Target, the N-terminal domain-containing protein of a bacterial type I restriction enzyme R protein: MDHTELKEHVLYALDMLYARDAGLLEQDVGEWSIAHRLAVYLEQRLPSWNVDCEYNRQGPEQDKKKSAGGAAVRPDIIVHHRGRVEREHNLLAVELKKAEAASDRPKAREYTAAPKGDRKFQYQYGLVVSVVPVPQLTWFANGVQISYQGHEPDDRRCASPTG

Starting binder, a helical miniprotein of 87 residues: MSEEEKKKAAKALRIAAYLFKILQRMRAAGDDEFAEAAAASLEEIFSKFSVDEFDEIIEYLRASESGGDDELWAALRRYYREIRRRQ

Co-folded model of the target and the binder:
């Protein structure tokens, strides 16, 4: 699955989150509640994948995930096949925040880099999403940022007919 | 409204503006069930504001946003007024 197709599924799942769970987004609830709802909608879009929240294991031996420096890591949401460690079975790792947090970009970027040190896994894509008040998405692949989508000054809405 | 109340209300109306974009997109795509969900959530947010409160927060958002989307806020206000008129 390429970035364009995956992004379309993620955006649809985010639209579902806003349409059905706006009350959670208005309330000052914990990010895990929001991540759970998003994971549910994302799984509906990706039925051939496992979509898990705060899953800290990898491979058939269920080893703990670690950063390159050996610290324990637990992505907020992952899209993967349980028990598999190969990159082709690790589609997406998501860090979710209510508001943008720069500290999550290095984590999401590192998830997509080639394995190094104690980090034995690699995801095809990484995503930092902030959801309040509107979604902002920063995408990563192969250890680098590949796109940003957010509420930008030039994010115009066509209210007039043009054709 | 106090400054704290304005910030909370502004957050709610920014969510509403995004729901309004979802509603328009889903109606254009013919996804009626999805559009109805977005419309219901949008109307629930609207129900929390009197007309005067809504207008006050729209002006707060217009004043506080650098390079803001005045067309979006105007469209959202027109939709709010239409919903209130039908009730």
């Amino acid at each position: 699955m390429d970035h364009t197709e995956l992004k379309e599924h993620v955006l649809y799942a985010l639209d579902m989150l806003y349409a059905r769970d706006a009350g959670l987004l208005e309330q000052d609830v914990g990010e895990w509640s929001i991540a759970h709802r998003l994971a549910v909608y994302l799984e509906q879009r990706l039925p051939s994948w496992n979509v898990d929240c705060e899953y800290n294991r990898q491979g058939p031996e269920q080893d703990k995930k670690k950063s390159a420096g050996g610290a324990a890591v637990r992505p907020d949401i992952i899209v993967h096949h349980r028990g598999r460690v190969e990159r082709e079975h690790n589609l997406l790792a998501v860090e979710l925040k209510k508001a943008e947090a720069a500290s999550d970009r290095p984590k999401a970027r590192e998830y997509t880099a080639a394995p190094k040190g104690d980090r034995k896994f690699q995801y095809q894509y990484g995503l930092v999403v902030s959801v309040v008040p509107v979604p902002q998405l920063t995408w990563f692949a192969n250890g680098v940022q590949i796109s940003y989508q957010g509420h930008e000054p030039d994010d115009r809405r066509c209210a007039s007919p043009t054709g | 409204m106090s400054e704290e109340e304005k910030k909370k209300a502004a957050k709610a109306l920014r969510i509403a503006a995004y729901l309004f974009k979802i509603l328009q997109r889903m109606r254009a795509a013919g996804d009626d069930e999805f559009a109805e969900a977005a419309a219901a959530s949008l109307e629930e947010i609207f129900s929390k504001f009197s007309v005067d409160e809504f207008d006050e927060i729209i002006e707060y958002l217009r004043a506080s946003e650098s390079g803001g989307d005045d067309e979006l806020w105007a469209a959202l206000r027109r939709y709010y007024r239409e919903i209130r008129r039908r009730q």

The site on the target combines a helical surface (Y12, D15, M16, Y18, A19, R20, A22, L25 and E26) with loop residues V132, P133, V134, P135 and H151. The binder's first helix lies against the loop and target Y18, while its second runs from target Y12 past A19 to E26. Two salt bridges flank this largely nonpolar contact, joining binder R25 to target D15 and binder K48 to target E26. All structures and binding effects described here come from computer modelling, and none is measured. Mutations always refer to the binder.

The first candidate, K11R, leaves predicted binding about the same. In helix 1, the lysine hydrogen-bonds to the backbone of target E26 and rests against E26 and V132. Arginine keeps only the V132 contact, which suggests that the hydrogen bond contributes little. The starting sequence remains the best design so far.

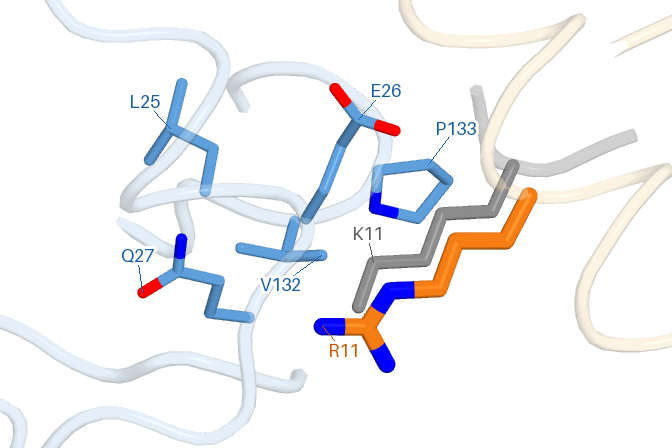
K11R, with the old side chain in gray, the new one in orange and target residues, including E26 and V132, in blue. Dashes in these pictures mark polar contacts in a single prediction; some don't hold up in repeat predictions, and the text doesn't count them.

With A38Q, predicted binding is much weaker. This helix 2 alanine only grazes target A19, and with glutamine in its place the model finds no reliable arrangement of the complex. A small contact need not mean spare room: the helices may approach too closely here for a longer side chain.

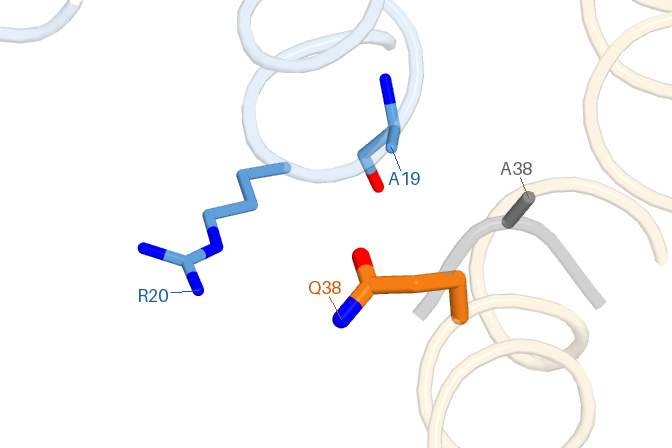
A38Q beside target A19 and R20.

Combining K11M, S41V and K48R makes the modelled interface deteriorate sharply. Methionine exchanges the E26 contacts for packing on target V132 and P133, and arginine preserves the salt bridge to E26. Valine has no hydroxyl, so the hydrogen bond from binder S41 to the target A19 backbone disappears. Binder I15 also loses target P133, and binder I45 loses E26. The serine is a plausible cause, although this candidate cannot separate the three effects.

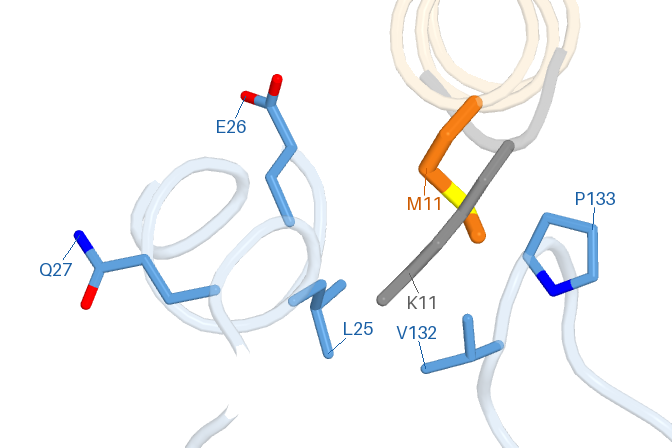
K11M near target E26, V132 and P133.

E71D leaves computed binding essentially unchanged. Neither acid makes a lasting target contact from this position in helix 4. The binder shifts, bringing its K21 and R25 against target P153, but the added contacts yield no clear gain and the mutation is not kept.

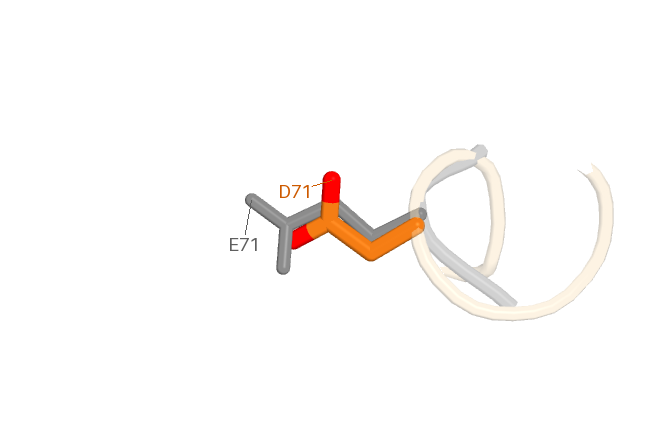
E71D, with the old binder overlaid on the new pose and no target residue near enough to draw.

L19F is predicted to destabilize the complex severely. The helix 1 leucine packs against target Y18, whereas the phenylalanine variant has no dependable docked structure. Both residues are hydrophobic, so the difficulty probably lies in accommodating a broad, rigid ring.

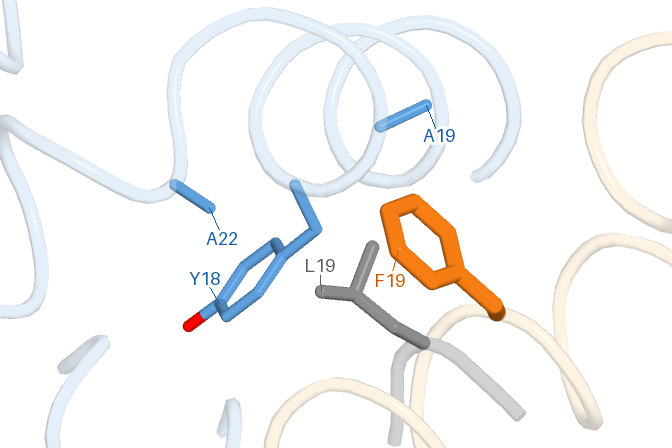
L19F among target Y18, A19 and A22.

When F34W, A38I and L72I are introduced together, computed binding drops steeply. Binder F34 had covered target Y12, D15, M16 and A19, with A38 next to A19 and L72 away from the interface. No credible binding mode remains. Enlarging two residues on the same face of helix 2 may crowd the target, consistent with A38Q.

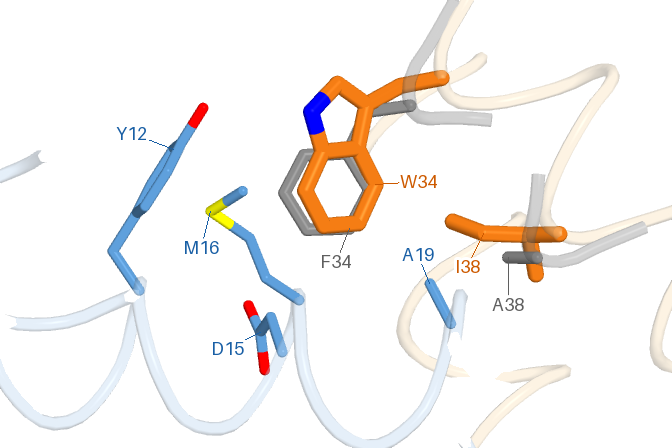
F34W and A38I facing target Y12, D15, M16 and A19.

For I45N, predicted binding is weaker. The helix 2 isoleucine packs against target E26, and asparagine forms a hydrogen bond to it instead, while binder K11 loses its hold on that residue. Glutamate has a nonpolar stem as well as a charged tip, and covering the stem may be worth more than an exposed hydrogen bond that competes with water.

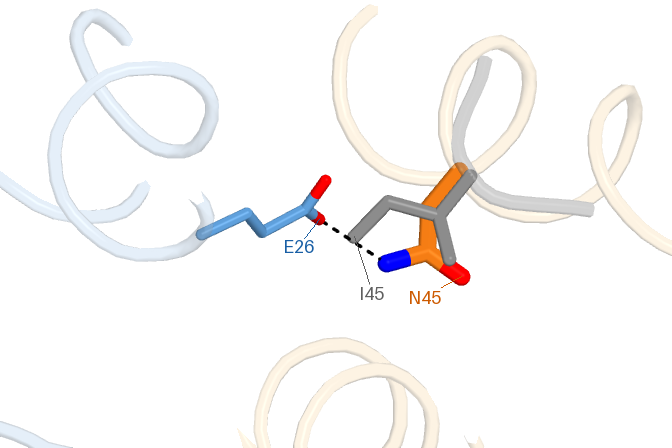
I45N next to target E26.

The modelled interface deteriorates greatly with S41F. The serine's hydrogen bond to the target A19 backbone is no longer possible, and the binder cannot be placed with confidence. A side chain short enough to bond to the opposing backbone probably occupies a gap too narrow for a ring.

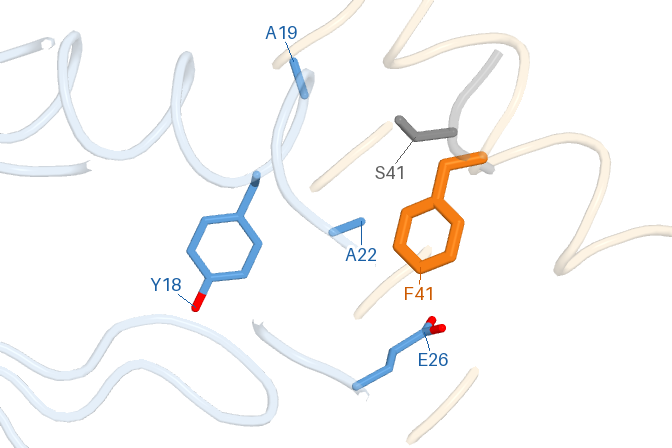
S41F near target Y18, A19, A22 and E26.

The next candidate carries L19E, K21E and D69Y, and computed binding goes down. Glutamate 19 still lies against target Y18, position 21 still just reaches target H151, and the tyrosine in the binder's loop gains packing on target P153. However, binder S41 loses its hydrogen bond. That loss, or the cost of putting a charge in a nonpolar contact, could outweigh the new packing.

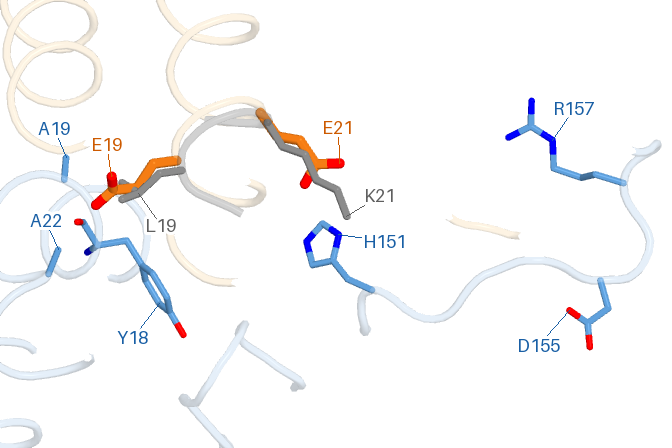
L19E and K21E, with target residues including Y18, A19 and H151.

With K11I, Y18H and D69Q together, predicted binding is stronger. Isoleucine gives up the lysine's E26 contacts and lightly brushes target V132 and P133. Histidine, a smaller and more polar ring than tyrosine, retains the packing on target Y18, V134 and P135. Glutamine removes a negative charge and trades a faint contact with target R157 for one with H151. These contacts do not readily explain the gain, and no single mutation can be credited. All three are carried forward in the new best design so far.

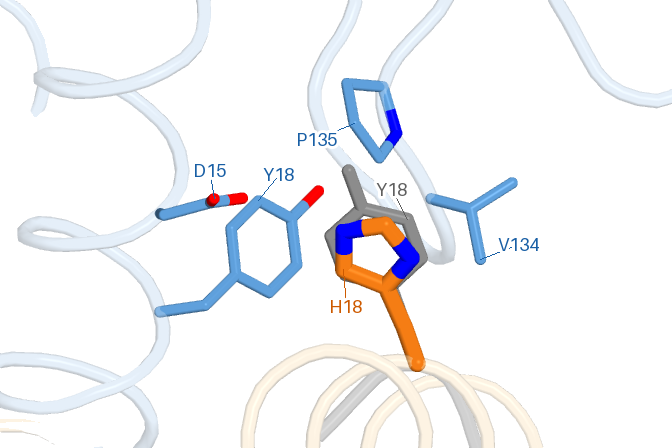
Y18H beside target Y18, V134 and P135.

Adding I11L, R14K and I22W to this design sends computed binding far down. Previously, binder R14 lay against target P133 and binder I22 against target D15 and Y18, with I11 at the margin. Now no trustworthy complex emerges. The first two mutations are conservative, making the bulky tryptophan the likeliest, though unproven, cause.

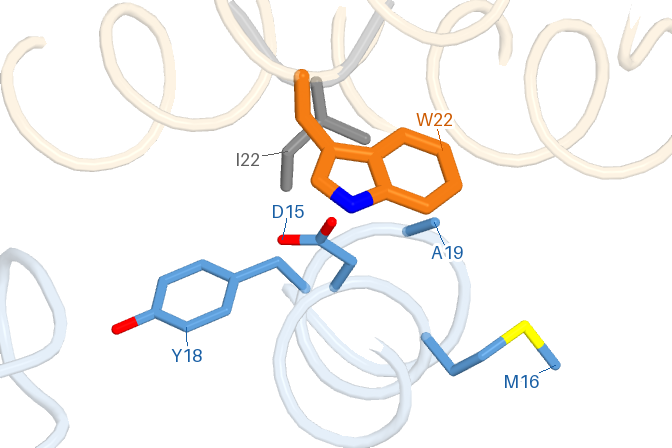
I22W overlaid on the earlier design's pose, near target D15, M16, Y18 and A19.

The combination of L19M, A37T and A38R is predicted to destabilize the complex strongly. The leucine had packed on target Y18, and both alanines had sat lightly over target A19, with A37 also near R20. The variant's placement is uncertain, so its contacts cannot be read. Arginine at 38 fits the earlier pattern of crowding, but the other mutations may contribute.

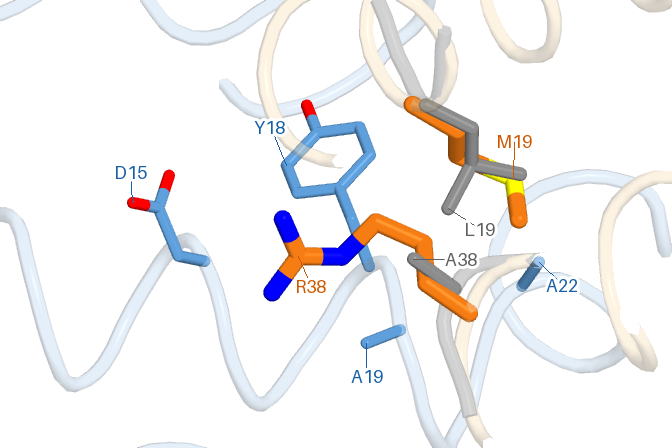
L19M and A38R overlaid on the earlier design's pose, near target Y18, A19 and A22.

I45F makes the modelled interface deteriorate. Although phenylalanine is larger than isoleucine, it makes only glancing contact with target E26. Taken with I45N, this suggests that the position needs a branched aliphatic shape, and that hydrophobicity alone is insufficient.

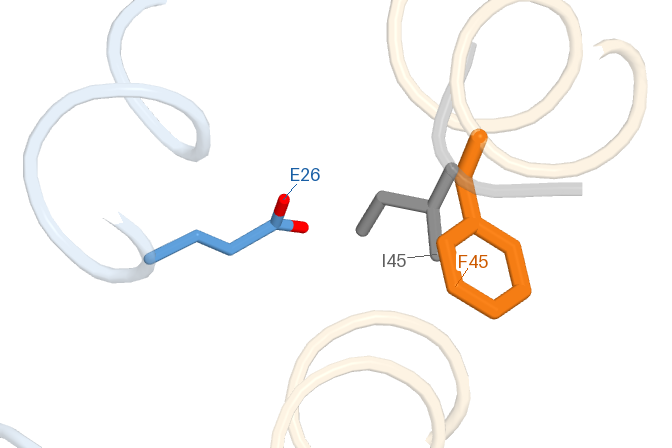
I45F next to target E26.

Predicted binding is weaker for the candidate with I15T, F34A and A37V. Threonine hydrogen-bonds to the backbone of target P133 but gives up the isoleucine's packing on L25, E26 and P133. Alanine reduces the broad contact at position 34 to a slight touch on target M16. Valine adds packing on target A19 and R20, apparently too little to repay the loss of two hydrophobic patches.

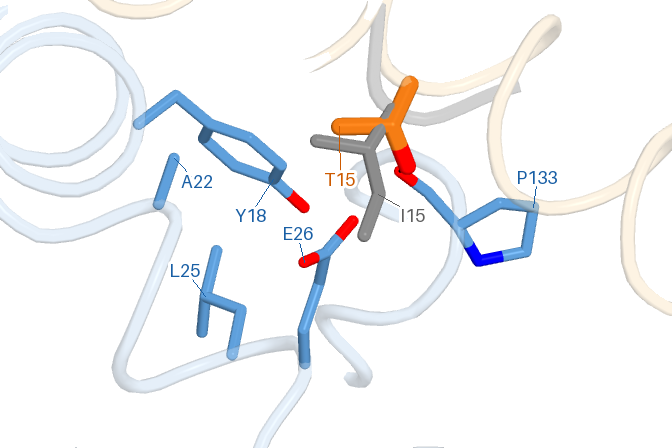
I15T among target L25, E26 and P133.

With L19I, S41H and K48Y, computed binding falls a long way, and the binder shifts on the target. Isoleucine still meets target Y18, but histidine packs on target A22 in place of the serine's backbone hydrogen bond, and tyrosine reduces the E26 salt bridge to a hydrogen bond. Either loss could matter, and the first echoes S41F.

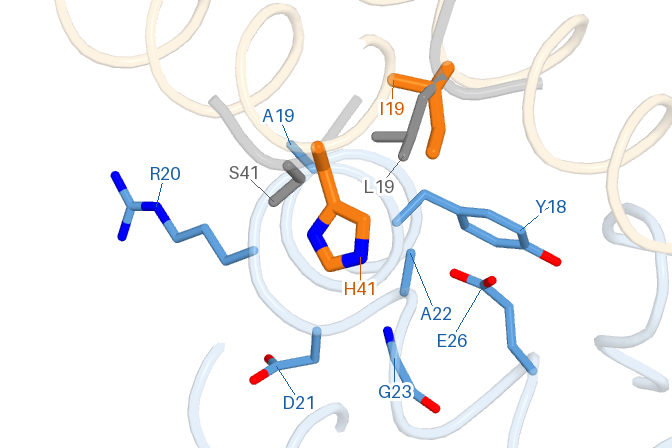
S41H and L19I near target Y18, A19, A22 and E26.

F34L is predicted to stabilize the complex. Leucine keeps the phenylalanine's packing on target Y12, M16 and A19 while dropping the contact with D15. Nearby, binder D31 gains a hydrogen bond to target Y12, and binder A37 settles against A19. A somewhat smaller side chain seems to let helix 2 seat more closely while still covering the patch that alanine left largely bare. This candidate becomes the best design so far.

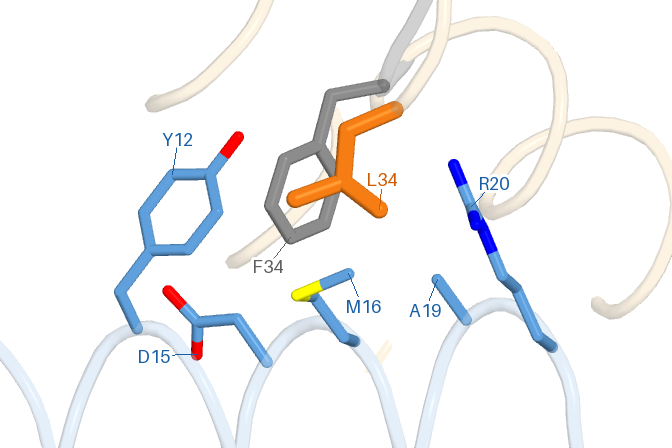
F34L facing target Y12, D15, M16 and A19.

On this background, A38W makes predicted binding much weaker. The alanine's light touch on target A19 gives way to a complex that cannot be modelled reliably. As with glutamine, the likely explanation is lack of space.

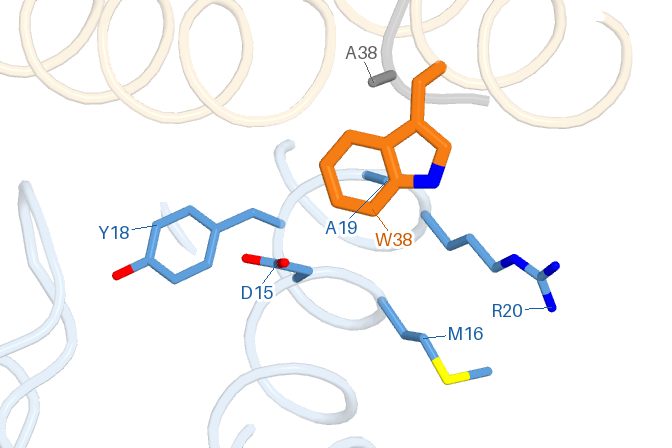
A38W overlaid on the earlier design's pose, near target M16, Y18 and A19.

The best design overall carries K11I, Y18H, F34L and D69Q. Its interface is modelled with confidence, and its predicted binding is much stronger than that of the starting sequence.

Final binder: MSEEEKKKAAIALRIAAHLFKILQRMRAAGDDELAEAAAASLEEIFSKFSVDEFDEIIEYLRASESGGQDELWAALRRYYREIRRRQ

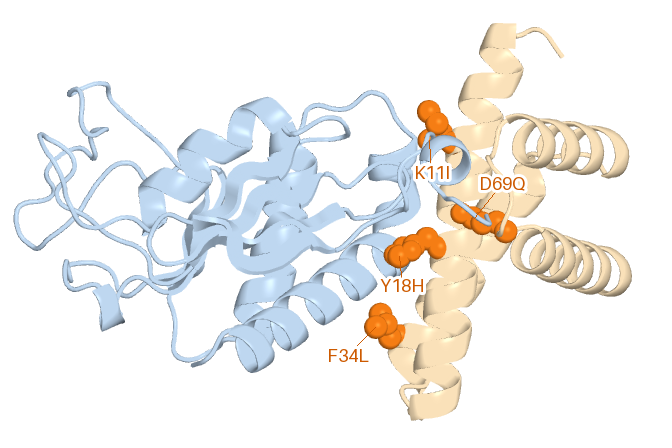
The final complex, with the target in pale blue, the binder in pale orange and the side chains that differ from the start as orange spheres.

For this target, the predictions favor two closely seated helices with medium-sized hydrophobic side chains. On helix 1, binder I15 covers target L25, E26 and P133, while binder H18, L19 and I22 surround target Y18 and binder R14 rests on P133. On helix 2, leucine at 34 suits the patch formed by target Y12, M16 and A19, and isoleucine at 45 suits the stem of E26. Opposite target A19, the predictions favor small residues: alanine at 38 and a hydrogen-bonding serine at 41.

Polar partners line the edges of the final model, pairing binder R25, E33 and K48 with target D15, R20 and E26, and binder D31 with target Y12, although their individual worth is untested. Binder positions 11 and 71 tolerate some change. The predictions argue against enlarging positions 38 or 41, placing an aromatic ring at 19 or 45, and giving up good nonpolar packing for a lone hydrogen bond.